Side-chain substitutions in a minibinder against a CheW-like protein

A binder for this site had to cover exposed leucine, phenylalanine and proline side chains while accommodating a glutamate and a lysine along the same surface. Greasy groups pack well only when their shapes match, and charged groups need water or a suitable partner. The target was a CheW-like domain-containing protein from a Deltaproteobacteria bacterium, possibly a single domain of it, and the binder was a 67-residue minibinder. All structures and binding outcomes here were predicted by computer, not measured.

Target sequence: MKAFLLKTGRLDLALEADRVDRVVEMPPLFRLPQIPEPFAGVCLLDEKPVVILEPGTPGPPGGEAGYLVIVHSRSGVIGLPVSDVPTVLAVDRTGEDADDEPAADWQTGWVASRGSRWPLLEIDRLIPVQCM

Starting binder sequence: MPRRRRRYRFRSGGRRWIIDFYYDDDSVEIYIYRYDDDGNVTVYYVYINARTQKVVVRRIEVRRRRQ

Backbone model:
């Protein structure tokens, strides 16, 4: 499979390339005050709001984001801030064969390439179905 | 619990914008106002409940800025 490798400042993770709409330079982020993970705020992209998520482990925010990855989800498009332009790699899924503790609740397994592996993000575990 | 408010006012793309946040410990309502050149105002609504992880995003109205 092909996956984007995302450097989020808190955790390096993989996202299936078919879920990615596009990558843009990070627009101004309007941060949500006092809202817990994974929510970070909103951006305006194409003069429309995009909800911004920072998936990862609890802790202080990462470094400055340089880019925003626009992702399709069951609830519409969302944005994931990243520090660097993501790379696309051919990776092998290690799904149910991986018995290791998951890195996060949003993880749906692991992907691997050349002796390295990354937790695979399931975007629909970050964003529940809209109530309307 | 008392809800708190934060407002941003700025210009982008040649347009005036206002973003209002109304929030408590678990949720936020966001009203985004885009003031168009023709005097119309486009309004977007965003609701986020961080405890239940529910998200709603919609365009709720288009209206004239003044008569």
């Amino acid at each position: 499979m092909k996956a984007f490798l995302l450097k989020t400042g808190r955790l390096d993770l993989a996202l299936e390339a078919d879920r990615v709409d596009r990558v843009v330079e990070m627009p101004p982020l309007f941060r949500l005050p006092q809202i817990p993970e994974p929510f970070a705020g909103v951006c305006l992209l194409d003069e429309k709001p995009v909800v911004i998520l920072e998936p990862g482990t609890p802790g202080p925010p990462g470094g400055e984001a340089g880019y925003l990855v626009i992702v399709h989800s069951r609830s519409g498009v969302i944005g994931l801030p990243v520090s660097d332009v993501p790379t696309v790699l051919a990776v092998d899924r290690t799904g149910e064969d991986a018995d290791d503790e998951p890195a996060a609740d949003w993880q749906t397994g692991w992907v691997a390439s050349r002796g390295s592996r990354w937790p695979l993000l399931e975007i629909d575990r970050l964003i529940p179905v809209q109530c309307m | 619990m008392p809800r708190r408010r934060r407002r941003y006012r700025f210009r982008s793309g040649g347009r005036r914008w206002i973003i209002d946040f109304y929030y408590d410990d678990d949720s936020v309502e966001i009203y985004i106002y885009r003031y168009d050149d023709d005097g119309n105002v486009t309004v977007y609504y965003v609701y986020i409940n961080a405890r239940t992880q529910k998200v709603v995003v919609r365009r709720i109205e288009v209206r004239r800025r003044r008569q």

The binder met the target mainly through five strands. Each trial was compared with the parent sequence, meaning the best design up to that point.

Trial 1. R15H and V28I, in the binder's second and third strands, were strongly disfavored by the calculation. Arg15 had formed a salt bridge with the target's Glu47, and Val28 had rested against its Leu32 and Ile35. The variant could not be placed reliably on the target. Histidine is shorter than arginine and mostly uncharged, while isoleucine needs more room than valine, so either change could have been responsible.

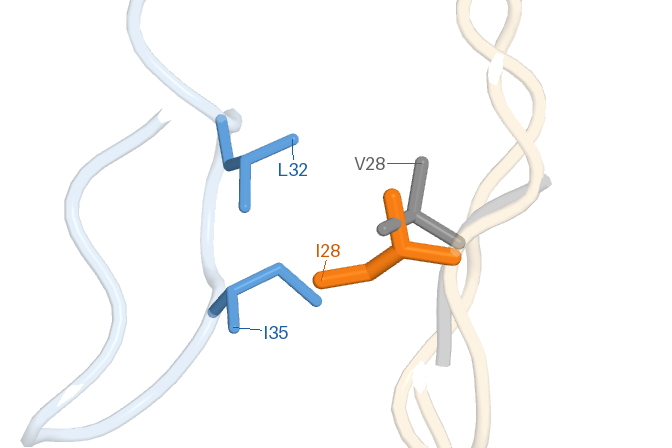
V28I near target Leu32 and Ile35, with the variant laid onto the earlier pose, the old side chain gray, the new one orange and target residues blue. The close-ups each come from a single predicted structure, whose polar contacts are dashed; some don't hold up in repeat predictions, and the text doesn't count them.

Trial 2. R15E alone gave a much poorer predicted binder. It put a negative charge where the binder's arginine had paired with the target's Glu47, and no dependable binding arrangement emerged. Exchanging attraction for repulsion was the likely cause, and a lost salt bridge would also fit the histidine result.

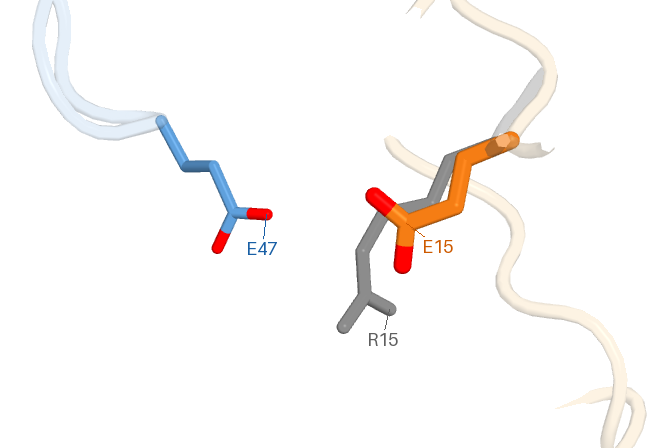
R15E beside target Glu47.

Trial 3. F21A in the second strand, with D26Y in the following loop, was predicted to be harmful. Phe21 had lain against the target's Phe30, Leu32 and Pro33, whereas Asp26 only grazed its Ile35. Alanine could hardly replace an aromatic ring on that nonpolar patch, but the variant's placement was uncertain and the two effects could not be separated.

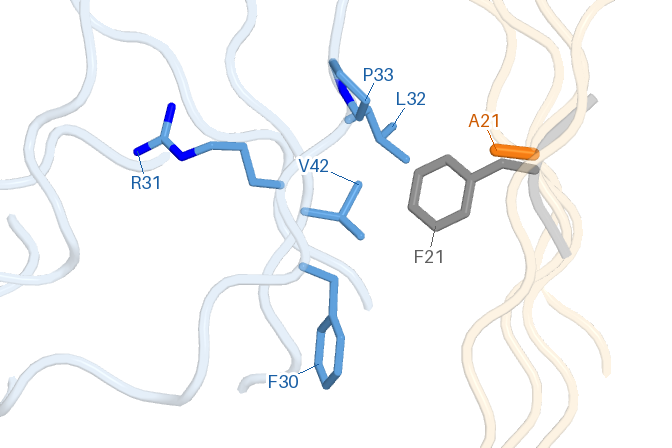
F21A near target Phe30, Leu32 and Pro33.

Trial 4. The calculation disfavored Y23L, in the second strand. The binder's Tyr23 had packed against the target's Pro33, and with leucine the model settled on no convincing complex. Flat aromatic rings pair well with proline, which suggested that nonpolar character alone was not enough here.

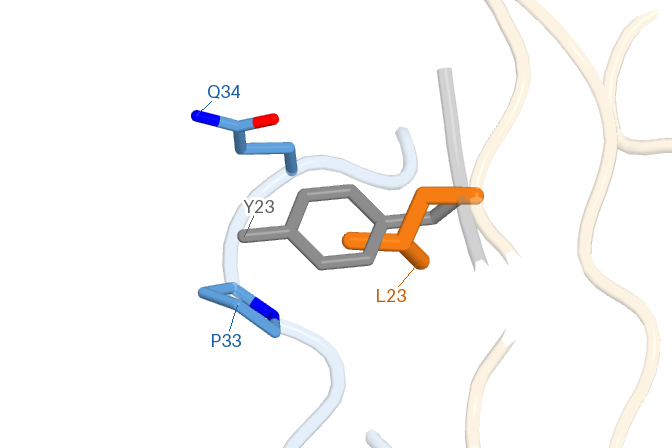
Y23L near target Pro33 and Gln34.

Trial 5. V55F, in the fifth strand, produced a much better predicted binder. Valine had touched the target's Phe39 and Ile127. Phenylalanine kept both and extended to Val51, Ser75, Gly76 and Ile78, apparently filling a largely nonpolar space beyond valine's reach. Elsewhere, the binder's Tyr23 gained contact with target Leu32, Gln34 and Ile35, while its Arg4 lost a hydrogen bond to Gln34. This variant became the parent sequence.

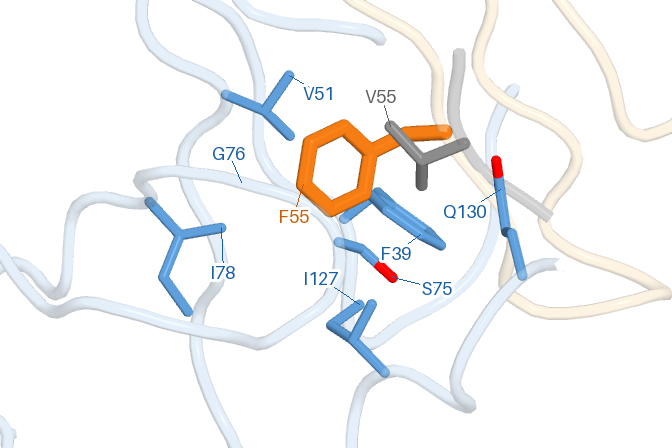
V55F among target Phe39, Val51, Ser75, Gly76, Ile78 and Ile127.

Trial 6. R15E, now combined with the loop substitution D25Y, was predicted to be very harmful. The salt bridge to the target's Glu47 disappeared, and Glu15 found no lasting partner. Asp25 had only brushed target Gln34, and Tyr25 only brushed Glu47. The binder shifted, with its Tyr23 leaving Leu32, Gln34 and Ile35. Given trial 2, the charge reversal may have been enough to explain the loss.

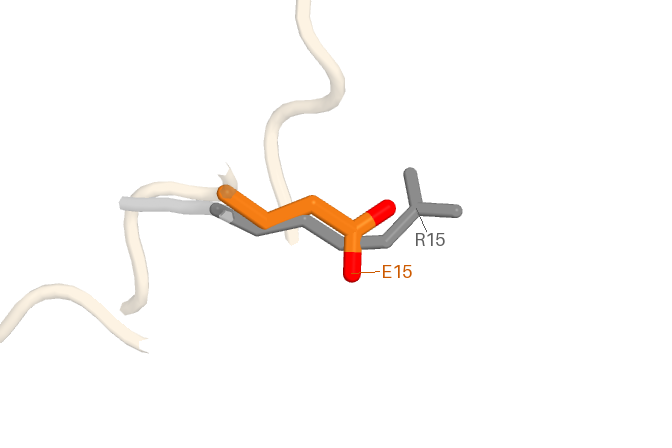
R15E, with the old binder laid onto the new pose and no target residue near enough to be drawn.

Trial 7. Pairing Y23R with Y44W, in the fourth strand, made a far poorer predicted binder. Tyr23 had covered the target's Leu32, Gln34 and Ile35. Arginine kept Leu32, reached Pro36 and hydrogen-bonded to the Gln34 backbone, but gave up Ile35. Trp44 retained tyrosine's contact with target Pro49 but not with Lys48, and the binder moved. The new hydrogen bond did not rescue the pair. Losing the ring at position 23 may have mattered, as in trial 4, though this trial did not isolate it.

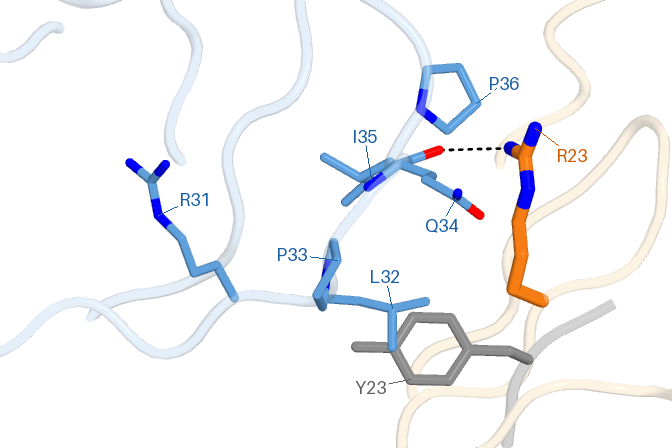
Y23R near target Leu32, Gln34, Ile35 and Pro36.

Trial 8. F10I and F21M, in the first and second strands, were heavily disfavored by the calculation. Each phenylalanine had touched the target's Phe30, with Phe10 also on Leu44 and Phe21 on Leu32. Ile10 kept only Phe30, and Met21 only Leu32. The binder's Ile19 picked up Leu44, but its Tyr23 slipped from Leu32 and Ile35 toward Pro33. Together, the nonaromatic replacements seemed to cover this patch less well than the rings had.

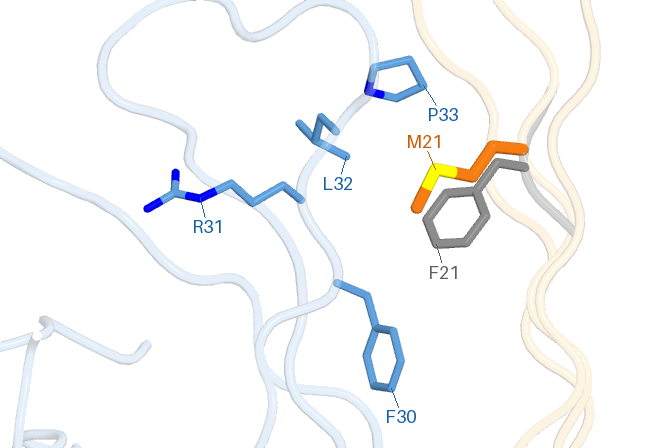
F21M near target Phe30 and Leu32.

Trial 9. V46K, in the fourth strand, was predicted to do severe harm. The binder's Val46 had sat against the target's Pro49, and the lysine variant had no trustworthy bound position. A long, charged side chain probably suited this compact nonpolar contact poorly, since burying a charge means stripping away its water.

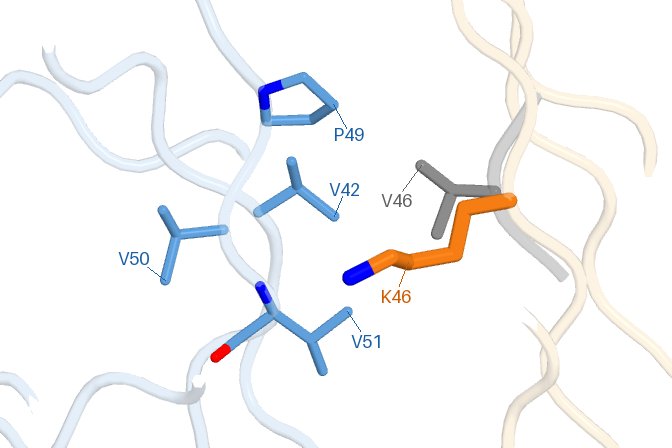
V46K near target Pro49 and Val51, with the variant laid onto the earlier pose.

Trial 10. Y44W, this time with K54S in the fifth strand, was favored by the calculation. Trp44 lay against the target's Lys48 and Pro49, just as tyrosine had, and Ser54, like lysine, only skimmed Phe39 and Gln130. The binder's Gln53 gained target Pro38, while its Phe55 lost Phe39, and its Arg15 and Arg34 loosened their contact with Glu47 but kept their salt bridges. These contacts did not clearly explain the gain, and neither substitution could be credited alone. Both entered the parent sequence, and tryptophan's acceptance here made Y23R the likelier problem in trial 7.

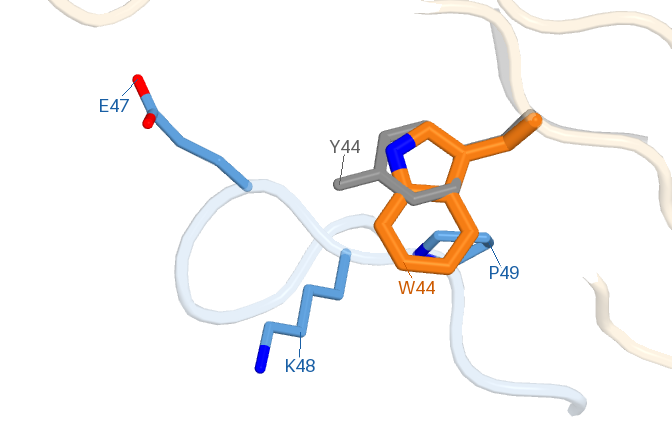
Y44W beside target Lys48 and Pro49.

Trial 11. With I19R and I48R, in the second and fourth strands, the design was a much poorer predicted binder. Ile19 had contacted the target's Phe30, and Ile48 its Phe39 and Val51. No credible complex was found for the variant. Both substitutions put a bulky charge against nonpolar surface, a plausible cost whose division between them was unknown.

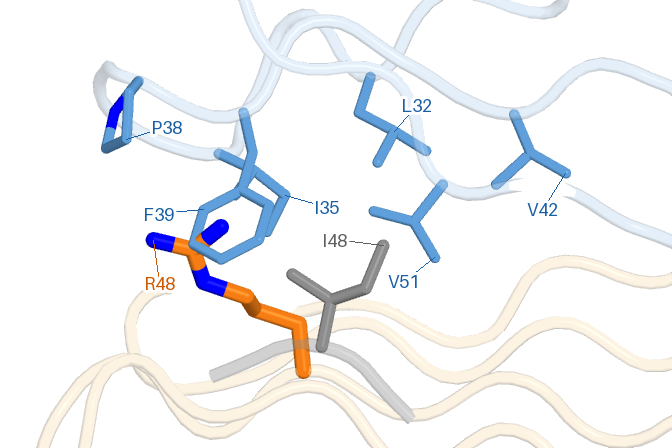
I48R near target Phe39 and Val51, with the variant laid onto the earlier pose.

Trial 12. The calculation strongly disfavored V46F. Phenylalanine kept valine's contact with the target's Pro49 and added Val51, but the binder was displaced. Despite new contacts elsewhere, its Tyr23 lost target Gln34 and Ile35, and its Asp26 lost Pro36. Taken with the lysine result, this suggested that position 46 had little room for a larger side chain, even a nonpolar one.

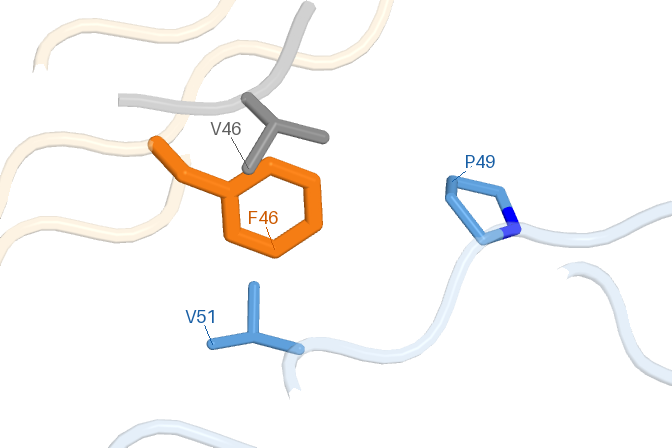
V46F beside target Pro49 and Val51.

Trial 13. I48F with V56T, in the fifth strand, was predicted to be highly harmful. Phe48 kept the target's Phe39 but traded Val51 for Pro36, Glu37 and Pro38. Neither valine nor threonine at position 56 made persistent contact with the target. The binder changed position, and its Val28 came off target Leu32. Crowding by the ring seemed the likelier cause, although an effect of threonine on the binder's own fold was not excluded.

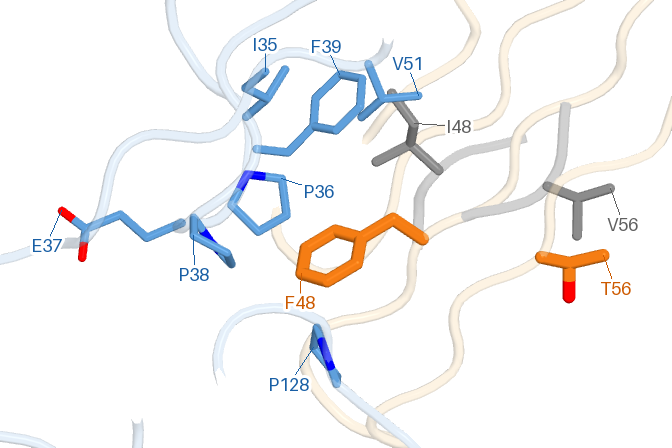
I48F and V56T, with target Pro36, Glu37, Pro38, Phe39 and Val51.

Trial 14. F21Y, together with R34E in the third strand, yielded a far poorer predicted binder. Phe21 had rested on the target's Leu32, and Arg34 had formed a salt bridge with its Glu47. The variant's placement was too uncertain to read new contacts. Charge reversal beside Glu47 echoed trial 2, but adding a hydroxyl near nonpolar Leu32 could also have contributed.

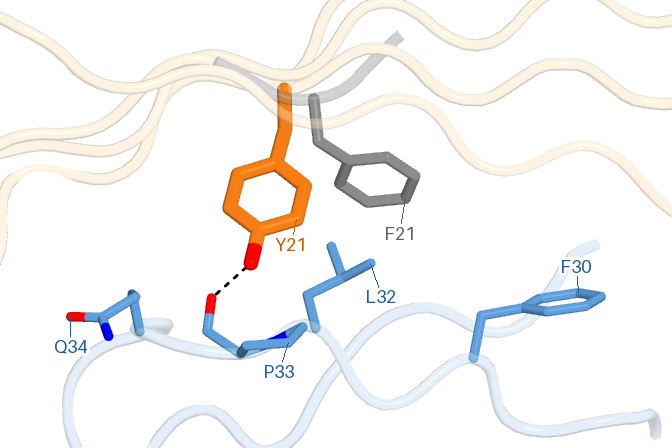
F21Y near target Phe30 and Leu32.

Trial 15. I48Y and Q53W, the latter in the fifth strand, were sharply disfavored by the calculation. Tyr48 left isoleucine's partners, target Phe39 and Val51, for Pro36, Glu37 and Pro38, and hydrogen-bonded to the Glu37 backbone. Trp53 touched target Pro128, giving up glutamine's contact with Pro38 and its hydrogen bond to the Leu126 backbone. The binder shifted again. The resemblance to trial 13 suggested that a ring fitted position 48 badly, though the loss of Gln53 may have added to the damage.

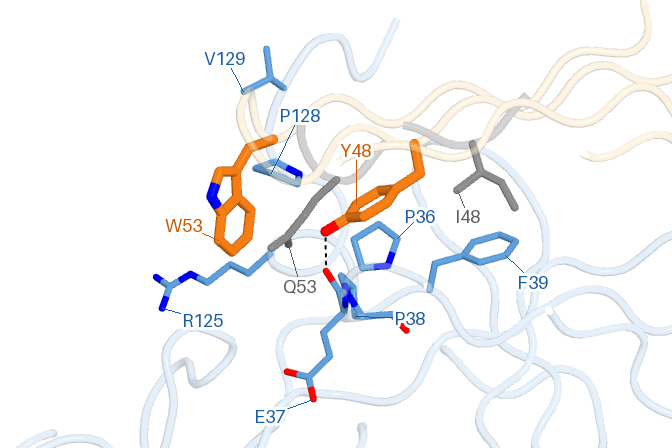
I48Y and Q53W, with target Pro36, Glu37, Pro38 and Pro128.

Trial 16. I19V was predicted to be harmless, with no clear gain. The shorter valine only just reached the target's Phe30, against which isoleucine had packed. Meanwhile the binder's Arg4 regained its hydrogen bond to target Gln34, and its Phe55 returned to Phe39. Position 19 apparently tolerated a smaller nonpolar group, and the parent sequence was retained.

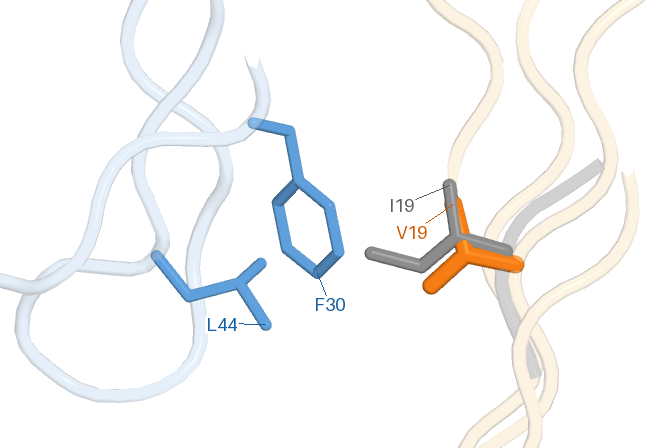
I19V near target Phe30 and Leu44.

Trial 17. R4Q, in the first strand, left predicted binding essentially unchanged. Arginine had made only a glancing contact with the target's Gln34, whereas glutamine hydrogen-bonded to it. Such a bond may gain little at an interface edge, where water offers equally good partners. The substitution was not carried forward.

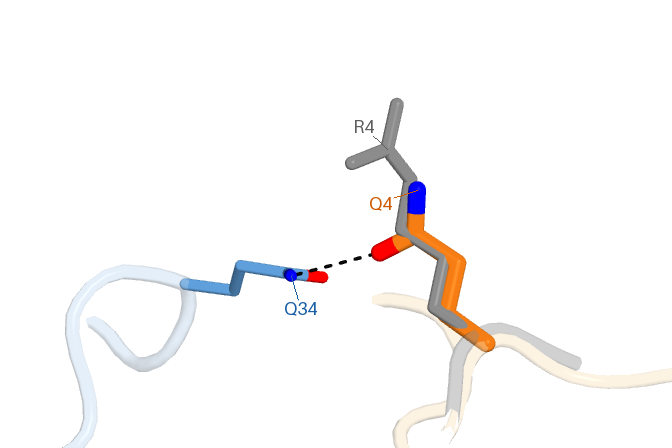
R4Q beside target Gln34.

The best design overall came from trial 10 and carried Y44W, K54S and V55F. It was a much better predicted binder than the starting design, with a confidently modelled interface.

Final binder sequence: MPRRRRRYRFRSGGRRWIIDFYYDDDSVEIYIYRYDDDGNVTVWYVYINARTQSFVVRRIEVRRRRQ

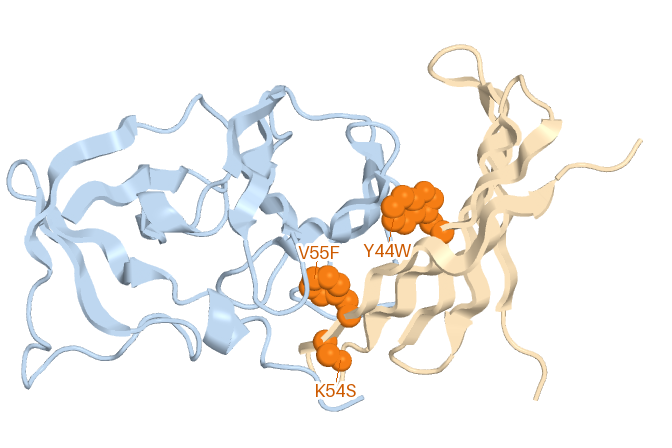
The final complex, with the target pale blue, the binder pale orange and the side chains that differ from the start as orange spheres.

For this target, the predictions favored nonpolar side chains matched to the available space. The clearest gain came from phenylalanine at binder position 55, against target Val51, Ser75, Gly76, Ile78 and Ile127. Nearby, they favored compact residues: binder Val46 on target Pro49, and binder Ile48 on target Phe39 and Val51. Rings and charges are best avoided at both, although position 48 was only ever changed alongside another residue.

The predictions also favored keeping the binder's aromatic Phe10, Phe21 and Tyr23 over the target surface formed by Phe30, Leu32, Ile35 and Leu44, with the most direct evidence for Tyr23. Binder position 19 accepted isoleucine or valine, and Trp44, on target Lys48 and Pro49, was helpful as a pair with Ser54. Opposite the target's Glu47, the calculation favored arginine at binder position 15 and, less certainly, at 34, so acidic residues should be avoided there. Extra contacts that came with a displaced binder brought no predicted benefit, and neither did an added hydrogen bond at the edge.